# A nanobody against a DUF1127 domain-containing protein

We began with a nanobody that lay against a largely helical face of its target, a DUF1127 domain-containing protein from Paracoccaceae, touching it with both loops and framework. Every structure and every change in binding described here was computed, not measured.

The target: MRERLQSVFARWRSLKEIEALSERDLSDIGLSRAEVIDFVQMPVDSPRRLAAMAEIFGLTEAELRAEHEAYLDLLRNCGHCGARRACSETLAHADQARPADCGFCPNAAEYAARAALKAQAAR

The starting nanobody: QVQLVESGGGLVQPGRSLRLSCAASGYISSDNSAAWYRQAPGKQRELVASIWHGDYELYADSVKGRFTISRDNGKNTVYLQMNSLKPEDTAVYYCNVGRSEYWGQGTQVTVSS

Co-folded model of the target and the binder:
């Protein structure tokens, strides 16, 4: 699933290509045609931004991807985010960024909750 | 802009229940995580429970099975139902919705035999 989703972002960038997908192609990806359209219309770097933002909170991409449906919802929030400039400015200085600086991010509270739980479990 | 008011705390005996409420003055989208944190004197603040999209609930291990988070988006309110309370649940409880940087005054929960 994860590799096939990344392949969708890398390969299917036009509505013509999406409309040409067979029912077997969609079944192999695990998405409806409408879901494929939604994801490929996102900025192509949305998964990278998601992972980089989560890392500011102390989460790894692998941890986020472990809960597949929740990951897709995080990605949807990131892909439809209206604060891409603020995100880019924060990520340009990610080594200095703190969770408190990330209030613009629609996923910030969820990252904070997951990071807090992770830290508590490691104690 | 958004103000959060926690209520429902109190002094109770072990084994009893309390229901905490967090009223928000601004719009709260279900796309935003809502959470309860707590801090006991001399301890680090810890996550108690969070809810996102109404489907993704997280709980600290120490409260699983005893506490339930819920939200009513029509009332801009987040709840924490706390059952089978123990002395170690004694803390100030804070809610956080959609933002990680703002904390209200909280509501004191004291569980004492």
């Amino acid at each position: 699933m994860r590799e096939r989703l990344q392949s969708v972002f890398a390969r299917w960038r036009s509505l013509k290509e999406i409309e040409a997908l067979s029912e077997r192609d969609l079944s192999d990806i695990g998405l409806s045609r409408a879901e494929v359209i939604d994801f490929v219309q996102m900025p192509v770097d949305s998964p990278r931004r998601l992972a980089a933002m989560a890392e500011i909170f102390g989460l790894t991409e692998a941890e986020l991807r472990a809960e597949h449906e929740a990951y897709l919802d995080l990605l949807r929030n990131c892909g439809h985010c209206g604060a891409r400039r603020a995100c880019s400015e924060t990520l340009a200085h990610a080594d200095q960024a703190r969770p408190a600086d990330c209030g613009f991010c629609p996923n910030a509270a969820e990252y904070a909750a997951r990071a807090a739980l992770k830290a508590q479990a490691a104690r | 802009q958004v103000q959060l008011v926690e209520s429902g705390g109190g002094l109770v005996q072990p084994g009893r229940s309390l229901r905490l409420s967090c009223a928000a003055s601004g719009y709260i989208s279900s796309d935003n995580s809502a959470a309860w944190y707590r801090q006991a004197p001399g301890k680090q603040r810890e996550l108690v429970a969070s809810i996102w999209h109404g489907d993704y609930e997280l709980y600290a291990d120490s409260v699983k099975g005893r506490f339930t988070i819920s939200r009513d988006n029509g009332k801009n309110t987040v709840y924490l139902q706390m059952n089978s309370l123990k002395p170690e649940d004694t803390a100030v409880y804070y809610c956080n919705v959609g933002r990680s940087e703002y904390w209200g005054q909280g509501t004191q929960v004291t569980v004492s035999s």

Residues are numbered sequentially along each chain, not by an antibody scheme. In the binder's CDR2 loop, Trp52 rested on the target's Asp73, Leu74 and Glu110, Tyr56 hydrogen-bonded to Asp73 and the Glu69 backbone, and Leu58 lay against Arg114 and Leu117. Ser33 in CDR1 hydrogen-bonded to the target's Glu110. From the framework, Gln44, Glu46 and Leu47 met the target between Ala113 and Arg123.

Trial 1. Mutating histidine 53 to arginine was predicted to boost affinity. The histidine, in CDR2, had only grazed the target's Asp73, whereas the longer, positively charged arginine lay against it and formed a salt bridge. That apparently outweighed a lost hydrogen bond between binder Gln44 and target Arg123, and this variant became the running best.

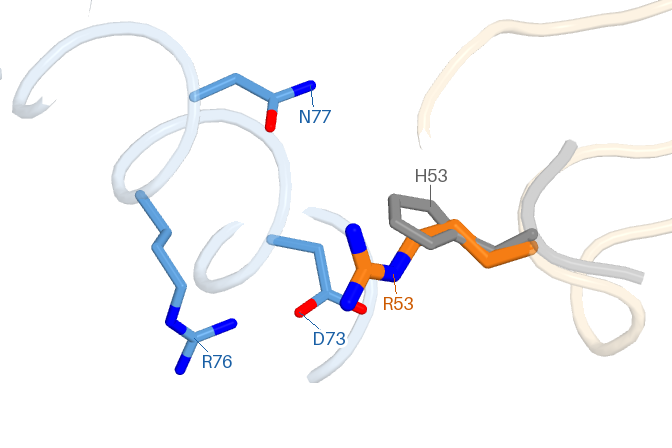
Histidine 53 (gray) to arginine (orange), with the target's Asp73, Arg76 and Asn77 in blue. Each close-up shows one of several predicted models, with close polar atoms joined by dashes; a bond that most other predictions lack is treated as absent in the text.

Trial 2. Following the mutation of arginine 53 to asparagine, predicted binding was greatly reduced. The variant could not be placed reliably on the target. Asparagine is short and neutral, so it presumably could not replace the salt bridge to target Asp73, and Arg53 stayed.

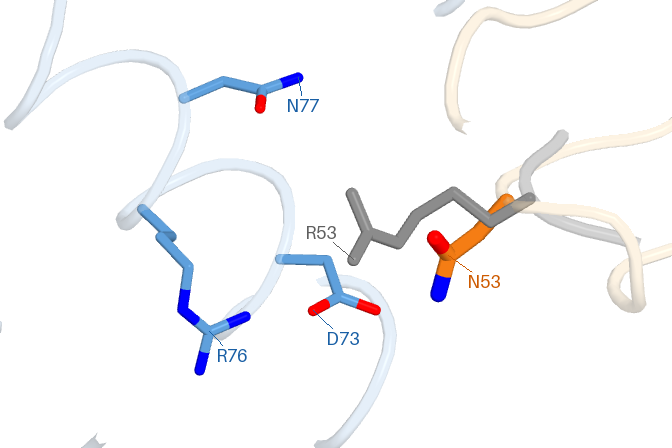
Arginine 53 to asparagine, overlaid on the earlier pose near target Asp73, Arg76 and Asn77.

Trial 3. Next to the running best, the tryptophan 52 to arginine variant was predicted to bind far worse. Arginine made salt bridges to the target's Asp73 and Glu110, but left Leu74 and approached the like-charged Arg114. The binder's Tyr56 also lost its hydrogen bonds. Those costs seemingly exceeded the gains, even with new contacts elsewhere.

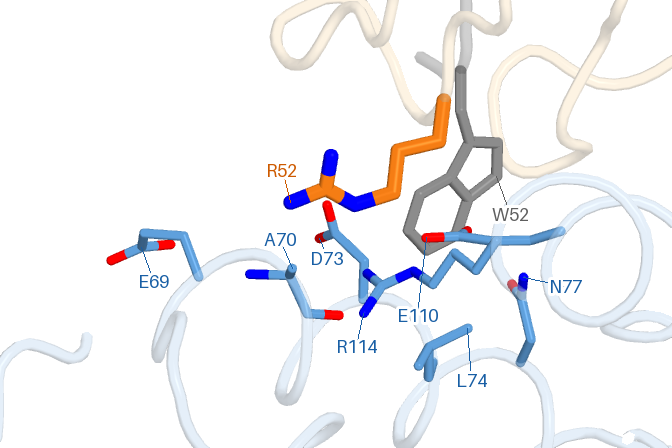
Tryptophan 52 to arginine, with target Asp73, Leu74, Glu110 and Arg114.

Trial 4. As a variant of the running best, glycine 98 to alanine was modelled as about equally effective. Either residue at this CDR3 position merely brushed the target's Ala109, so the extra methyl group apparently had little to do. Glycine was kept.

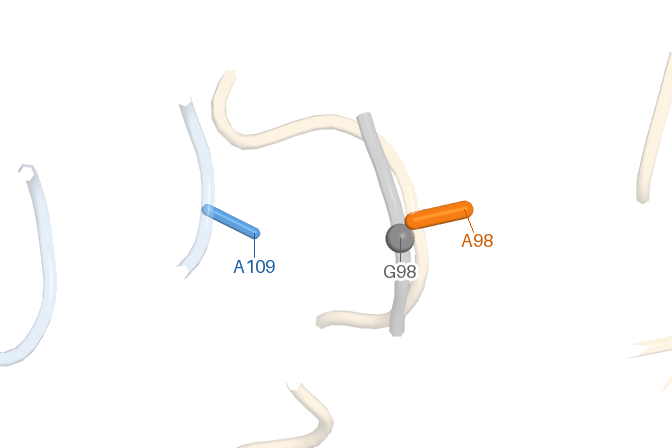
Glycine 98 to alanine, beside target Ala109.

Trial 5. Carrying tryptophan 52 to tyrosine, glutamate 57 to glutamine and leucine 58 to valine, the binder was expected to be far weaker than the running best. No dependable binding arrangement emerged. The binder's Glu57 had made no consistent contact, while Trp52 and Leu58 had both leaned on the target. Shrinking those two may have cost packing, but this trial could not apportion blame.

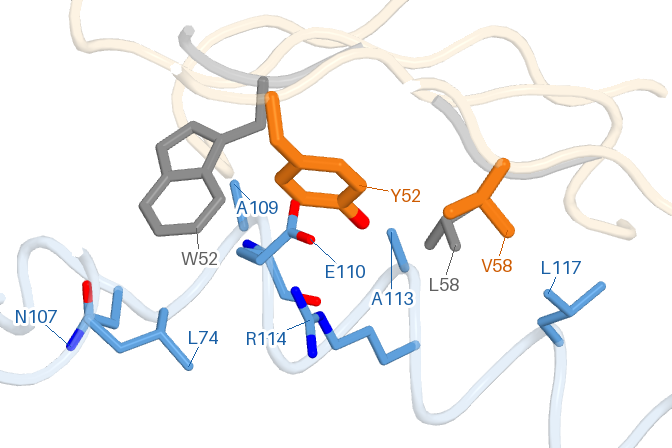
Tryptophan 52 to tyrosine and leucine 58 to valine, overlaid on the earlier pose near target Leu74, Glu110, Arg114 and Leu117.

Trial 6. With tyrosine 56 changed to phenylalanine, the binder's predicted grip was far worse. The ring still lay on the target's Glu69, Ala70 and Asp73, but the hydrogen bonds to Asp73 and the Glu69 backbone were gone. Regaining the bond from binder Gln44 to target Arg123 did not compensate. Only a hydroxyl separates these side chains, which suggests that its polar contacts mattered greatly.

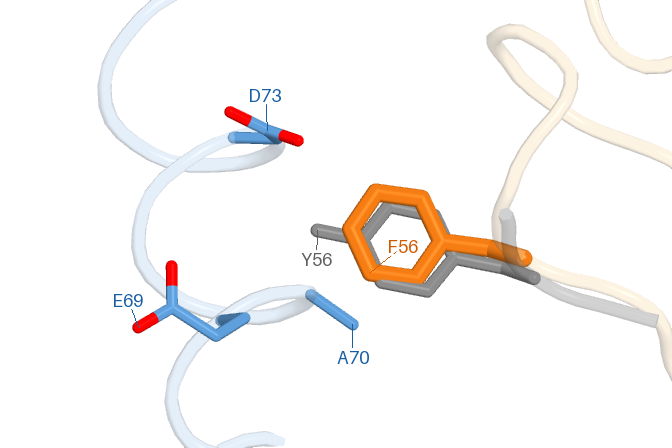
Tyrosine 56 to phenylalanine, with target Glu69, Ala70 and Asp73.

Trial 7. Mutating arginine 99 to aspartate was predicted to reduce affinity sharply. In CDR3, the arginine had hydrogen-bonded to the backbone of target Phe104 and rested on Cys105 and Pro106. The variant's placement was uncertain, but a short, negative side chain plausibly could neither reach nor cover that surface.

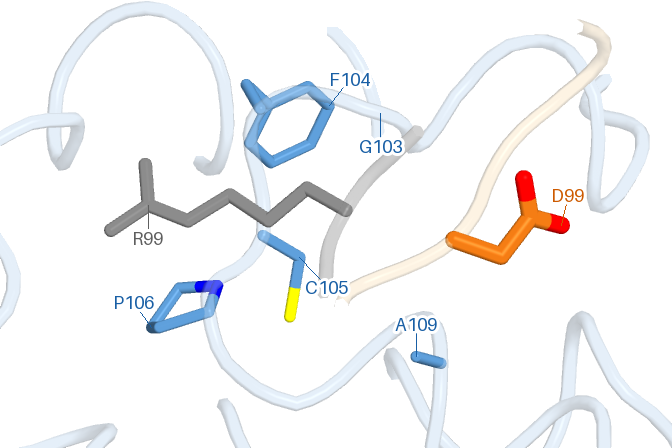
Arginine 99 to aspartate, overlaid on the earlier pose near target Phe104, Cys105 and Pro106.

Trial 8. Following the mutation of leucine 58 to tryptophan, computed binding was greatly reduced. Leucine had fitted against the target's Arg114 and Leu117. The much larger ring may have been too bulky there, although without a trustworthy structure that remained a guess.

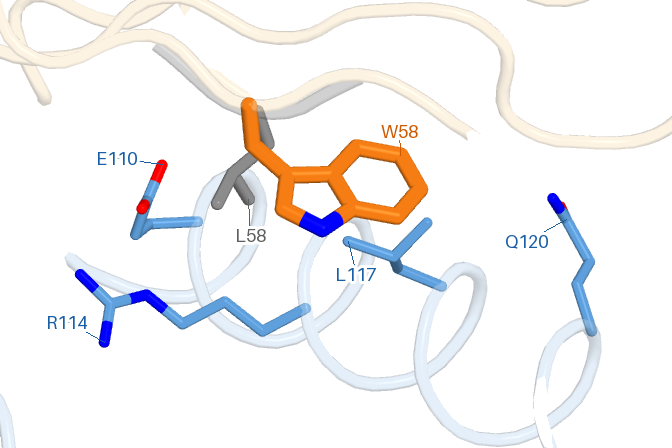
Leucine 58 to tryptophan, overlaid on the earlier pose near target Arg114 and Leu117.

Trial 9. Next to the running best, a variant combining serine 33 to leucine, glycine 98 to phenylalanine and arginine 99 to histidine was predicted to bind worse. Leu33 still touched the target's Ala109 and Glu110 but lost serine's hydrogen bond, and Phe98 hardly reached Ala109. His99 traded arginine's contacts for one with target Ala112. No single mutation could be held responsible.

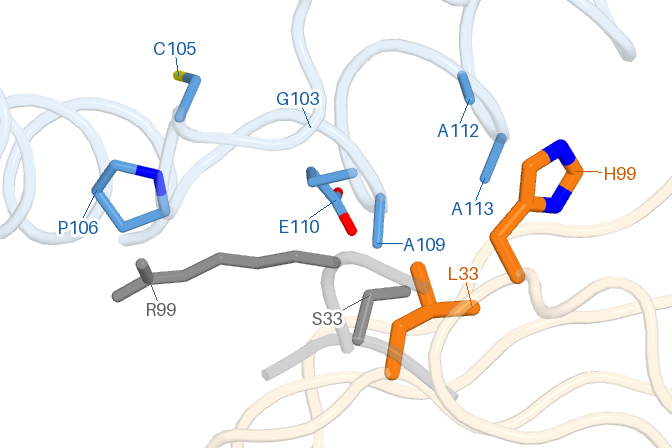
Serine 33 to leucine and arginine 99 to histidine, with target Pro106, Ala109, Glu110 and Ala112.

Trial 10. With tyrosine 56 changed to leucine, the modelled grip was far worse. The variant found no convincing position on the target. Like phenylalanine, leucine has no side-chain donor for target Asp73, which again suggested that hydrophobic contact alone was not enough here.

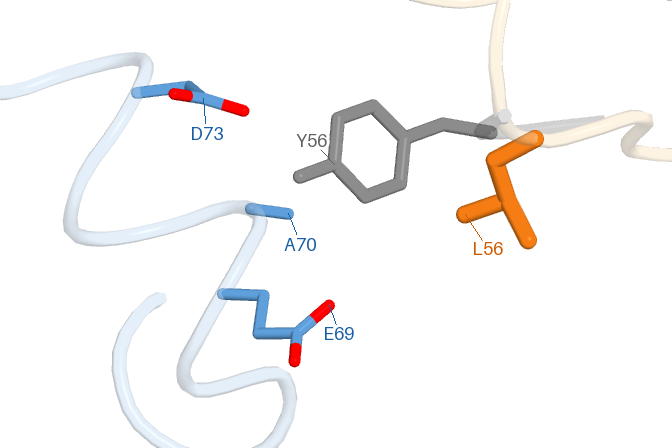
Tyrosine 56 to leucine, overlaid on the earlier pose near target Glu69, Ala70 and Asp73.

Trial 11. Carrying tryptophan 52 to tyrosine alone, the binder was expected to be far weaker than the running best. Its placement was unresolved, but perhaps the smaller ring could not span the target's Ala70, Asp73, Leu74 and Glu110 as tryptophan had. This mutation could by itself have accounted for the loss in trial 5.

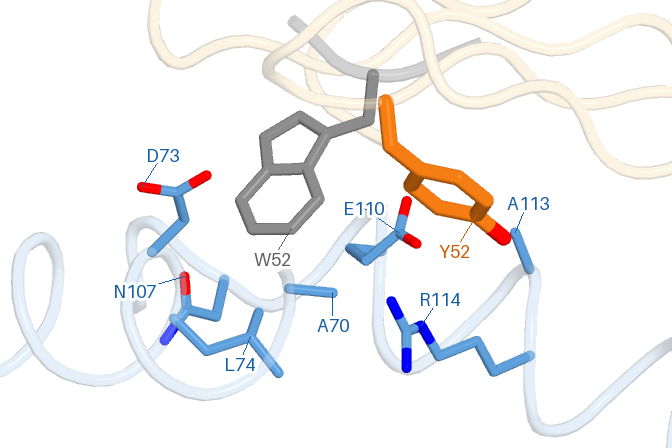
Tryptophan 52 to tyrosine, overlaid on the earlier pose near target Ala70, Asp73, Leu74 and Glu110.

Trial 12. With serine 50 changed to tyrosine, the binder was predicted to grip worse. This CDR2 serine had scarcely met the target's Ala113, whereas tyrosine pressed on Ala109, Glu110 and Ala113 and hydrogen-bonded to the Glu110 backbone. However, the binder shifted, and its Ser33 lost hold of target Ala109 and Glu110. The added bulk seemed to win contacts at a neighbor's expense.

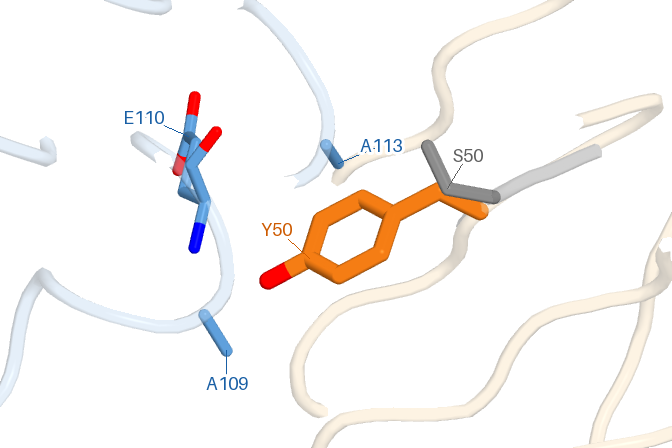
Serine 50 to tyrosine, with target Ala109, Glu110 and Ala113.

Trial 13. Mutating arginine 99 to tryptophan was predicted to boost affinity. In place of arginine's contacts with target Phe104 through Pro106, tryptophan settled on Phe57, Ala108, Ala109 and Ala112 and hydrogen-bonded to the backbone of the target's Pro99. A broad ring probably suited this nonpolar, alanine-rich patch. Trp99 joined Arg53 in the running best.

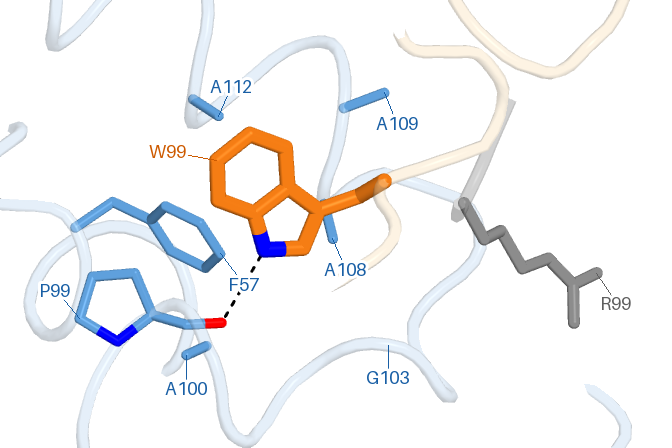
Arginine 99 to tryptophan, with target Phe57, Pro99, Ala108, Ala109 and Ala112.

Trial 14. Following the mutation of tryptophan 52 to arginine in this new background, predicted binding was reduced. Arginine formed a salt bridge to target Glu110 and touched Asp73, but gave up Ala70 and Leu74. Meanwhile the binder's Arg53 lost its salt bridge to Asp73, and Ser33 its hydrogen bond to Glu110. As in trial 3, the newcomer appeared to disrupt its neighbors.

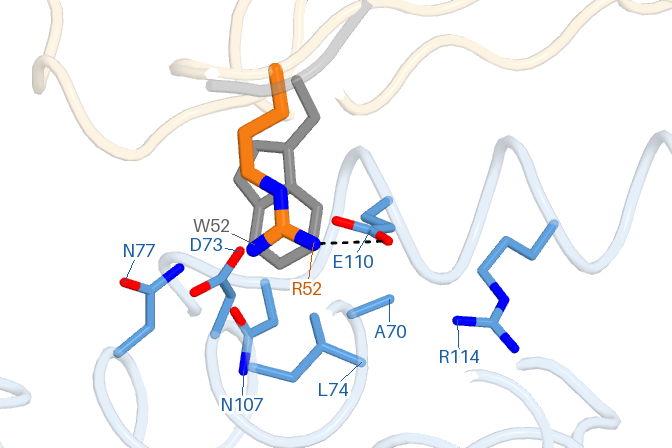
Tryptophan 52 to arginine, with target Ala70, Asp73, Leu74 and Glu110.

Trial 15. Next to the running best, the serine 33 to alanine variant was predicted to bind about equally well. Alanine stayed against target Ala109 and Glu110, so serine's hydrogen bond looked dispensable. Elsewhere, binder Glu101 touched target Ala100 near the like-charged Asp101, and binder Glu46 lost a salt bridge to target Arg123. The running best was unchanged.

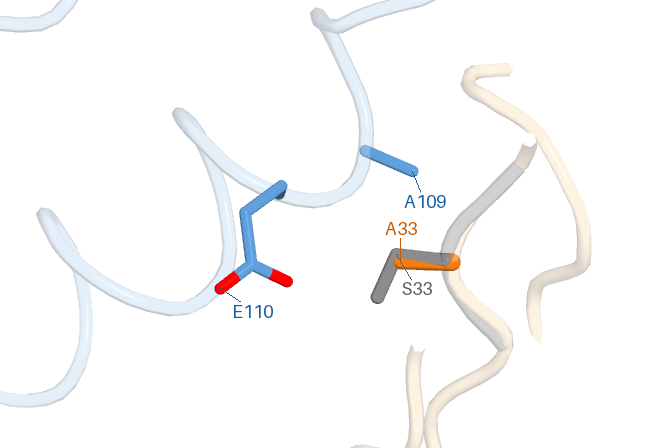
Serine 33 to alanine, with target Ala109 and Glu110.

Trial 16. As a variant of the running best, the combination of serine 33 to alanine, tryptophan 52 to arginine and tyrosine 56 to arginine was modelled as a stronger binder. Ala33 kept serine's packing. Arg52 gave up much of tryptophan's packing but formed salt bridges to target Glu67 and Glu110, despite Arg114 nearby. Arg56 lay on target Glu69 and Ala70 and replaced tyrosine's hydrogen bonds with a salt bridge to Asp73. Binder Arg53 gained contacts with target Arg76 and Asn77, while Leu58 lost one with Ala113. Perhaps the arginines now shared out the acidic residues, but Arg56 was never tested alone, so the credit belonged to the combination. All three mutations were kept.

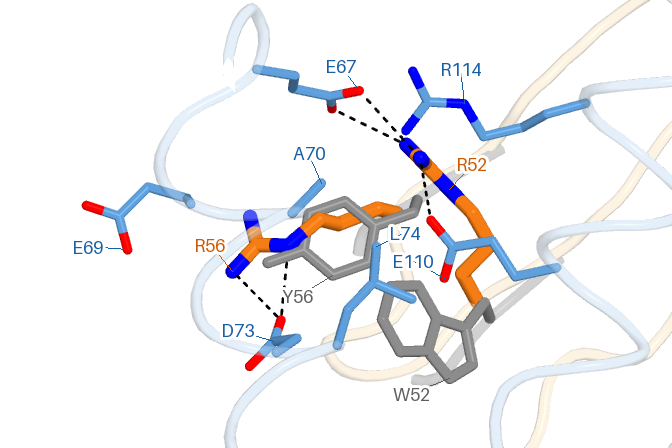
Tryptophan 52 to arginine and tyrosine 56 to arginine, with target Glu67, Glu69, Asp73, Glu110 and Arg114.

That design, carrying Ala33, Arg52, Arg53, Arg56 and Trp99, was the best overall and was predicted to bind far better than the start.

Its sequence: QVQLVESGGGLVQPGRSLRLSCAASGYISSDNAAAWYRQAPGKQRELVASIRRGDRELYADSVKGRFTISRDNGKNTVYLQMNSLKPEDTAVYYCNVGWSEYWGQGTQVTVSS

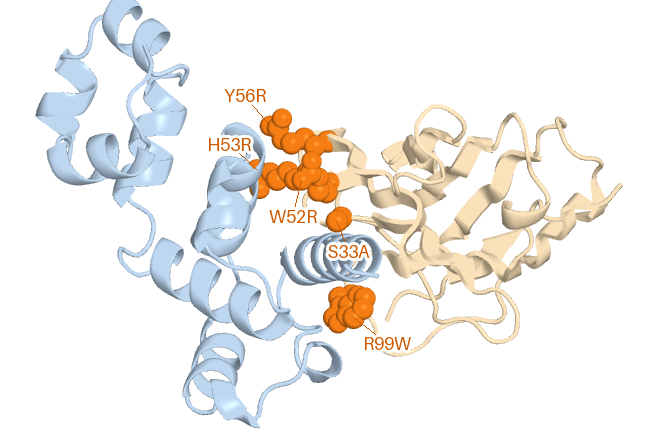
The final complex, with the target pale blue, the binder pale orange and the side chains that differ from the start as orange spheres.

So what did this target want from a binder? The predictions favored CDR2 side chains that answered its acidic residues: arginine at 53, and a hydrogen-bonding or positive partner for target Asp73 at 56. Binder positions 52 and 56 worked as tryptophan with tyrosine or, better, as two arginines alongside Ala33. The predictions also favored tryptophan at 99 over the target's nonpolar patch, and a small residue at 33. Binder Leu58 and the unvaried Leu47 supplied packing around target Leu117.

They argued against purely hydrophobic side chains at binder position 56, asparagine at 53, aspartate at 99, bulky rings at 50 or 58, and replacing Trp52 on its own with tyrosine or arginine. A new contact had to be weighed against what its neighbors lost.